# An antibody Fv against a bacterial PUA domain

The surface covered on this bacterial PUA domain-containing protein combines exposed helical side chains, the protein's C-terminal end, short stretches of strand and polar loops. Hydrophobic patches lie among charged residues, and both antibody chains reach them.

Target sequence: MPKKGLAARERWIAFGTKPKGRISVDDGAKEALLNGKSLLSVGITVLEGNFETGDIVSVIDRESSEFARGKAGLSSKQLDKVKGSRYDKEIIHRDNIVIL

Starting Fv: VH: DVQLQESGPSLVKPSQTLSLTCSVTGDSVTSNAWSWIRKFPGNRLEYMGYVIRSGAIVYNPSLKSRISITRDTSKNQYYLDLNSVTTEDTATYYCANKNKGYWGQGTLVTVSA VL: DIVLTQSPATLSVTPGNSVSLSCRASQSVDWSLHWYQQKSHESPRLLIKFVKNLKSGIPSRFSGSGSGTDFTLSINSVETEDFGMYFCQQTDDDSFTFGGGTKLEIK

Predicted complex (target, then binder):
Amino acid sequence: MPKKGLAARERWIAFGTKPKGRISVDDGAKEALLNGKSLLSVGITVLEGNFETGDIVSVIDRESSEFARGKAGLSSKQLDKVKGSRYDKEIIHRDNIVIL
Amino acid sequence: DVQLQESGPSLVKPSQTLSLTCSVTGDSVTSNAWSWIRKFPGNRLEYMGYVIRSGAIVYNPSLKSRISITRDTSKNQYYLDLNSVTTEDTATYYCANKNKGYWGQGTLVTVSA
Amino acid sequence: DIVLTQSPATLSVTPGNSVSLSCRASQSVDWSLHWYQQKSHESPRLLIKFVKNLKSGIPSRFSGSGSGTDFTLSINSVETEDFGMYFCQQTDDDSFTFGGGTKLEIK
């Protein structure tokens, strides 16, 4: 069984609150997330919904399947300006991503 | 290709535990999220719960006191236990790949004295 | 819990005609509404995710629309292989409630 502290944070990100938005990603970004890496702006293809920094968002693959959830490091407005481009910081830090 | 096959008893007596197995081939049970869903007579579907890649589990709140979902990675299987069944639990039970929406063929379980 | 009400319960149609199937939620489910098809003696299959996104391999004559509480599955020029049951499902909360279904049958 996972440790209570890790399980509690994982459960909060994955199940504890309703996602406020959806972030669609390309295949490279999906592979990176499945390998435990952070979500970067360059891998984002479509952004839907209105959310603030700290909100939970769904991460959607090219087949429109929700495969992960994460705590957004930027608001939807900020992210819309940088999606698909190089950006200095991860959009969702790996510690704030749960693979579903 | 990923395939899912439900197995278990077709007849269970009231008050007993209904136990089903889903055998997964073509994928690892720890690589995806996996669900149990049932279809009652009269075409009503009920989502029962799912387990995600890490092993964390979500149950339908309506079933939370009676349901258990577990995995066995060495056999590449996951399981449903439903306690204290009644005739109202008679249904076709399906296992499914949650994220891709592929379902097994289903197995009918009848709860009868 | 969130209740999904599908209408009509049964819809008779001549192949070649178009139909619309309704799904109404008792409260907003935002974009978390999905559609399944189940033909006789088959398992359900996912048709549409998140209101409007067709699953790979699903014919383009299927489309979805709506938002919030009112959703529609449309089938343009129904084919004989389309007859069967259609269910909506919400995933906004943990119950993942299904609608009661619409039976699409040949007229």

Every structure and outcome here came from prediction, and binding was never measured. Residues are numbered sequentially along each chain. Each candidate was made from, and compared with, the best design so far, called the template.

## CDR-H2 and the target helices

The first candidate carried heavy-chain A56G, at an alanine that rested against target F15. Predicted affinity decreased. Glycine only grazed the ring, so the lost methyl group had probably supplied useful packing, and the loop may also have become more flexible.

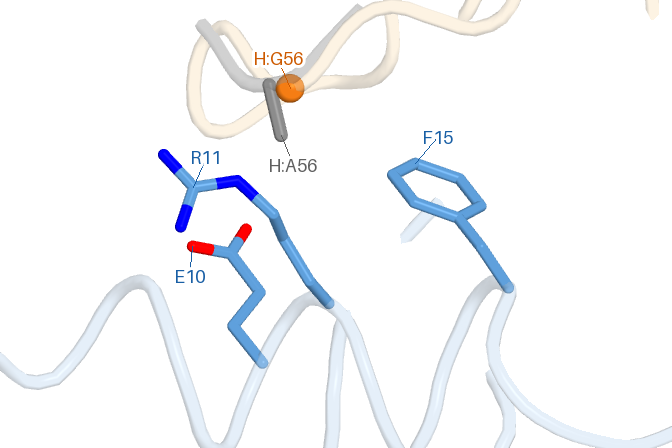
Heavy-chain A56G near target E10, R11 and F15, with the old side chain gray, the new one orange and target residues blue. The close-ups each come from a single predicted structure, whose polar contacts are dashed; the text goes by what most predictions agree on, which may be fewer bonds.

Heavy-chain R53N replaced an arginine that hydrogen-bonded to the backbone of target L34 and lay against target I99. This lowered predicted affinity. Asparagine could not be placed reliably; it is plausibly too short to reach the backbone while also covering a hydrophobic neighbor.

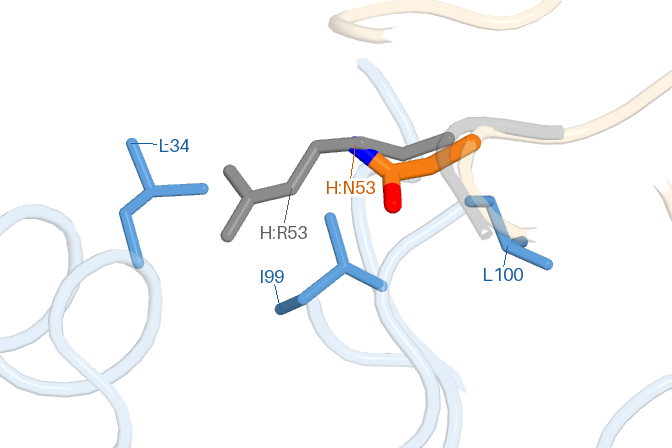
Heavy-chain R53N with target L34, I99 and L100.

Heavy-chain V58F enlarged another residue touching target F15. Predicted affinity increased, and this candidate became the template. Phenylalanine kept the same partner, probably offering it a broader, aromatic surface. The gain came although light-chain F50 lost contact with target E66.

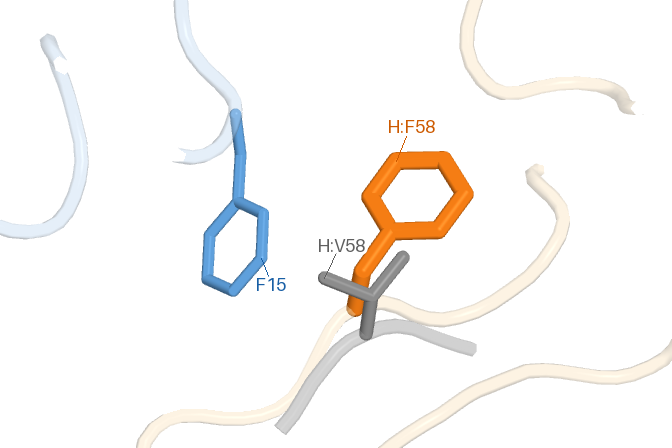
Heavy-chain V58F beside target F15.

## Light-chain contacts and CDR-H2 packing

Light-chain D93N removed a charge from a CDR-L3 position with no consistent target contact. Predicted affinity was essentially unchanged, and the template was kept. Asparagine found no steady partner either, suggesting that this charge mattered little.

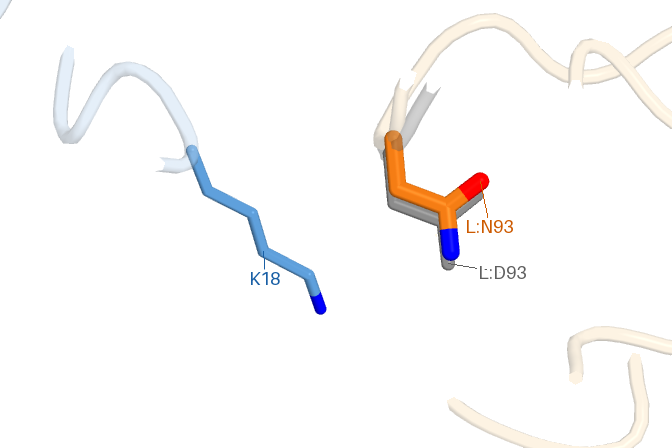
Light-chain D93N near target K18.

The next candidate combined heavy-chain I52L and N99Q. The isoleucine sat against target F15 and L100, while the asparagine's backbone hydrogen-bonded to target S65. Predicted affinity fell sharply. Neither new residue had a dependable modelled position. Altered branching or a longer amide could have disturbed the fit, but their effects could not be separated.

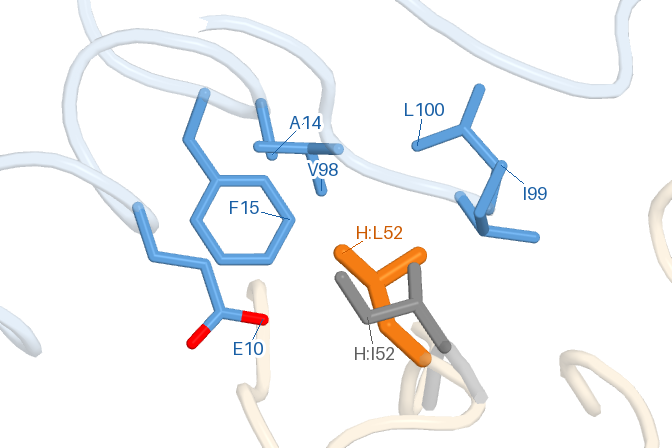
Heavy-chain I52L with target E10, A14, F15, V98, I99 and L100.

Heavy-chain I52V shortened the same isoleucine and was paired with light-chain K49R. That framework lysine hydrogen-bonded to target S65 and the backbone of target E63, and touched target S64. A large decrease in predicted affinity followed, with both replacements uncertainly placed. The two candidates together suggest that heavy-chain position 52 needs isoleucine's particular shape, although each had a second mutation that could be responsible.

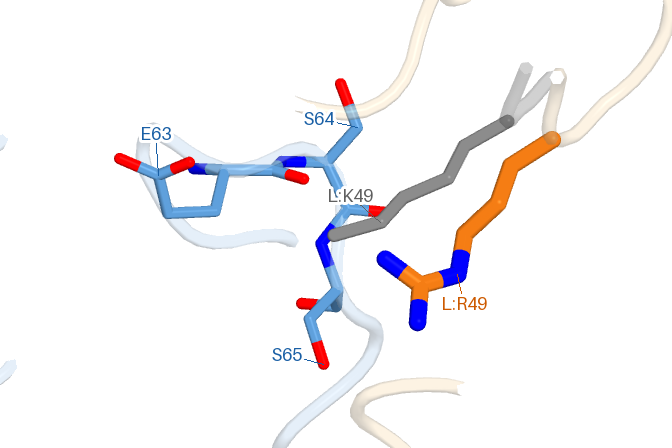
Light-chain K49R with target E63, S64 and S65.

Heavy-chain I57V came with light-chain F50K. The isoleucine bonded through its backbone to target R11, and the phenylalanine lay across target R22, I60 and S64. The pair decreased predicted affinity. Valine retained the backbone bond. Lysine formed a salt bridge with target E48 and still touched target S64, but left R22 and I60, while light-chain W31 lost target G21. The salt bridge may have been poor compensation for aromatic packing, though neither mutation was tested alone.

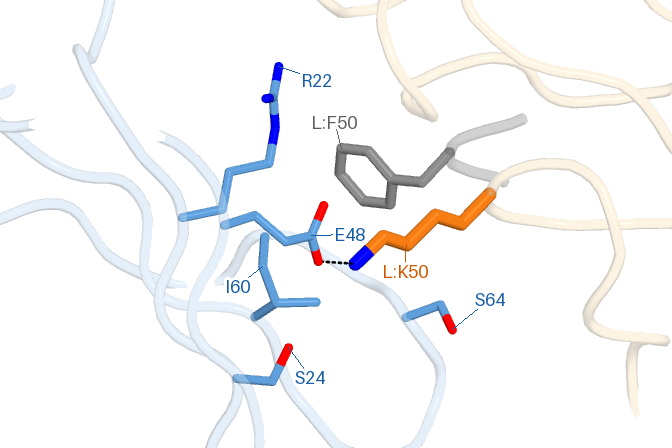
Light-chain F50K with target R22, S24, E48, I60 and S64.

## The heavy-chain loops from target E10 to L100

Heavy-chain S54T added a methyl group to a serine hydrogen-bonded to target E10. Predicted affinity dropped steeply. Threonine kept that bond and also pressed against the glutamate, but neighboring heavy-chain R53 lost its bond to the target L34 backbone. The extra bulk probably shifted the loop, so that an added contact cost a more valuable one.

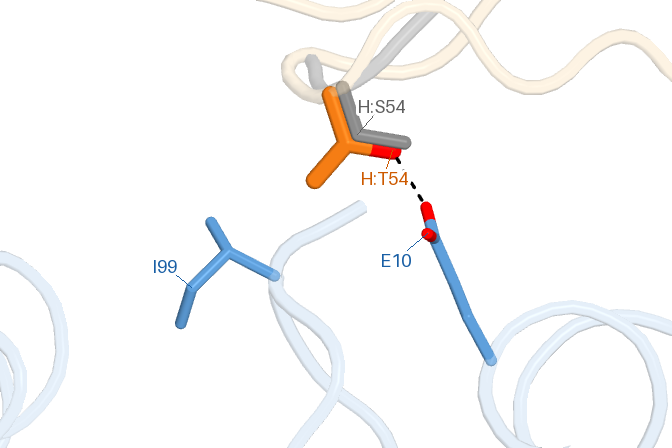
Heavy-chain S54T with target E10 and I99.

In CDR-H3, heavy-chain K98S shortened a lysine that only brushed target E66 and L100. The result was a decrease in predicted affinity. Serine made no persistent contact. Even a loosely placed positive charge may have helped near the glutamate.

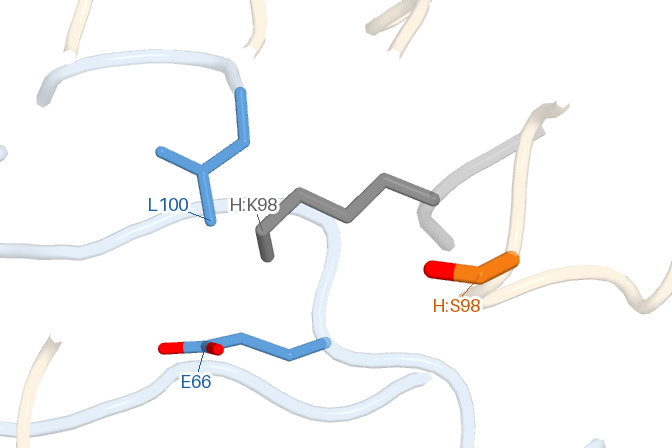
Heavy-chain K98S with target E66 and L100.

Heavy-chain N32D introduced a negative charge in CDR-H1, where asparagine made marginal contact with target L100. Predicted affinity went down. Aspartate touched the leucine just as lightly, so the contacts did not explain the loss. One possibility is repulsion from the carboxylate of that C-terminal residue.

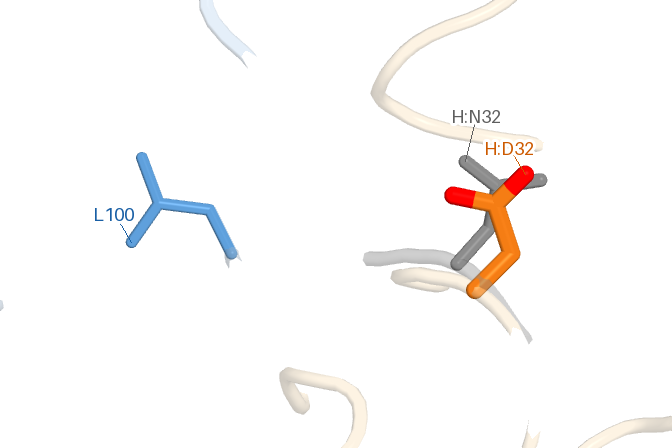
Heavy-chain N32D beside target L100.

Heavy-chain Y50E and I57L together changed a tyrosine packed against target F15 and the residue whose backbone bonded to target R11. Predicted affinity decreased greatly. The modelled placement of both was unreliable. Exchanging an aromatic ring for a charge beside F15 seems the likelier cause, but the leucine may have contributed.

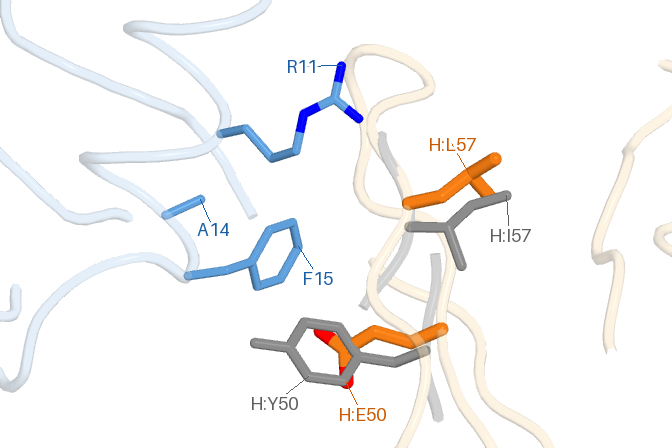
Heavy-chain Y50E and I57L with target R11, A14 and F15.

Another candidate paired heavy-chain I57T, at that same backbone contact, with heavy-chain K98R, at the lysine skimming target E66 and L100. Predicted affinity rose, and both mutations entered the template. Threonine preserved the bond to target R11. Arginine formed a salt bridge with target E66, despite approaching the like-charged target R69, and light-chain D30 gained a salt bridge with target K18. A better-reaching positive charge would fit both this result and the loss with serine, although threonine's share remains unknown.

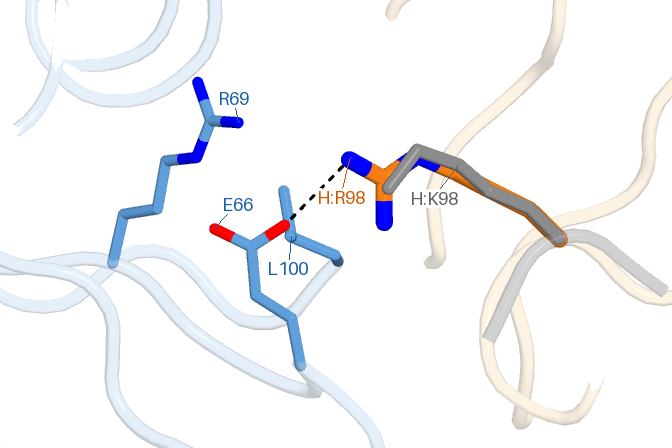
Heavy-chain K98R with target E66, R69 and L100.

## CDR-H3 beside target S65

Heavy-chain K100G removed a side chain that scarcely reached target S65. Predicted affinity stayed about level, and the mutation was not retained. Glycine had no steady contact. Heavy-chain N99 exchanged its backbone bond to target S65 for packing, heavy-chain R53 lost its bond to target L34, and light-chain K49 stopped packing on target S64. Why these shifts cost so little was unclear.

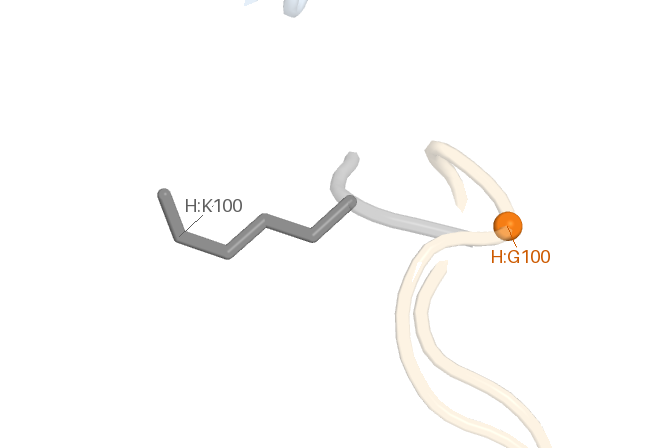
Heavy-chain K100G, with the old binder overlaid on the new pose and no target residue close enough to draw.

## The light chain around target K18

Light-chain K55H and D92L altered a lysine without a stable target contact and an aspartate that both packed and formed a salt bridge with target K18. There was no clear change in predicted affinity, so the template stood. Histidine found no partner. Leucine packed against K18, as did light-chain D93, but the salt bridges from light-chain positions 30 and 92 disappeared. New hydrogen bonds, from heavy-chain N99 to the target E66 backbone and light-chain K49 to the target E63 backbone, may have helped offset this.

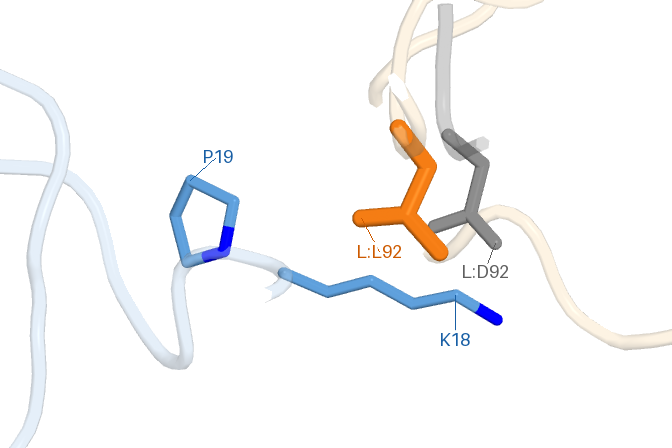
Light-chain D92L with target K18 and P19.

Light-chain D92L was also combined with light-chain D30N, replacing both aspartates that formed salt bridges with target K18. Predicted affinity held roughly steady, and neither mutation was kept. Asparagine just reached target P19, while light-chain L92 and D93 lay against K18. Packing along the lysine's hydrocarbon stem apparently served about as well as pairing with its charge.

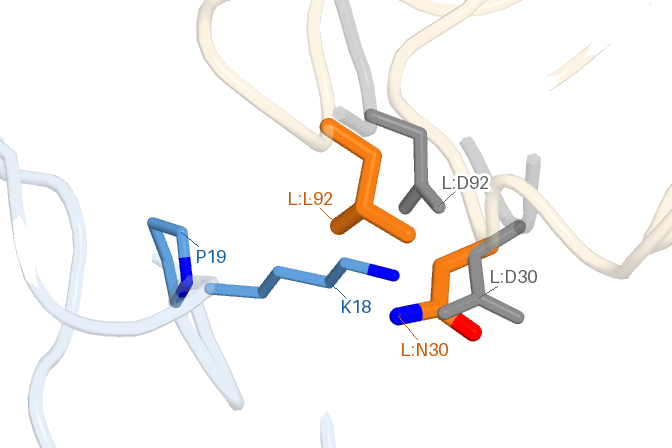
Light-chain D30N and D92L with target K18 and P19.

## The whole interface

The best design carried heavy-chain I57T, V58F and K98R. Its predicted affinity was far higher than that of the starting Fv, and its interface was modelled with confidence.

Final Fv: VH: DVQLQESGPSLVKPSQTLSLTCSVTGDSVTSNAWSWIRKFPGNRLEYMGYVIRSGATFYNPSLKSRISITRDTSKNQYYLDLNSVTTEDTATYYCANRNKGYWGQGTLVTVSA VL: DIVLTQSPATLSVTPGNSVSLSCRASQSVDWSLHWYQQKSHESPRLLIKFVKNLKSGIPSRFSGSGSGTDFTLSINSVETEDFGMYFCQQTDDDSFTFGGGTKLEIK

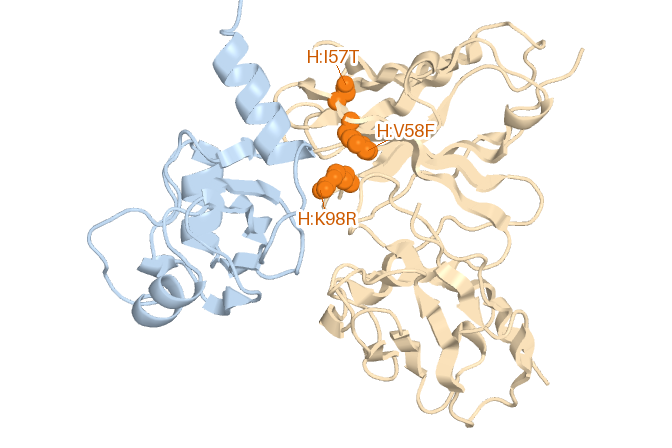
The final complex, with the target pale blue, the binder pale orange and side chains that differ from the start as orange spheres.

The predictions favor a close hydrophobic enclosure of target F15 by heavy-chain Y50, I52, A56 and an aromatic residue at 58. Next to it, they favor a small serine at heavy-chain 54 for target E10 and a long arginine at heavy-chain 53 for target L34 and I99. Heavy-chain 57 meets target R11 through its backbone, and heavy-chain 98 appears to need a long, positive side chain facing target E66.

On the light chain, the modelled interface rests on aromatic W31 and F50 over the target's K20 to R22 stretch and I60, with K49 bonding to target S65. Target K18 appears to accept either acidic or nonpolar partners.

The predictions argue against glycine at heavy-chain 56, added bulk at 54, short side chains at 53 or 98, and a negative charge at 32. On the weaker evidence of paired mutations, they also discourage altering heavy-chain I52 or N99 or light-chain K49, and putting charges in place of heavy-chain Y50 or light-chain F50.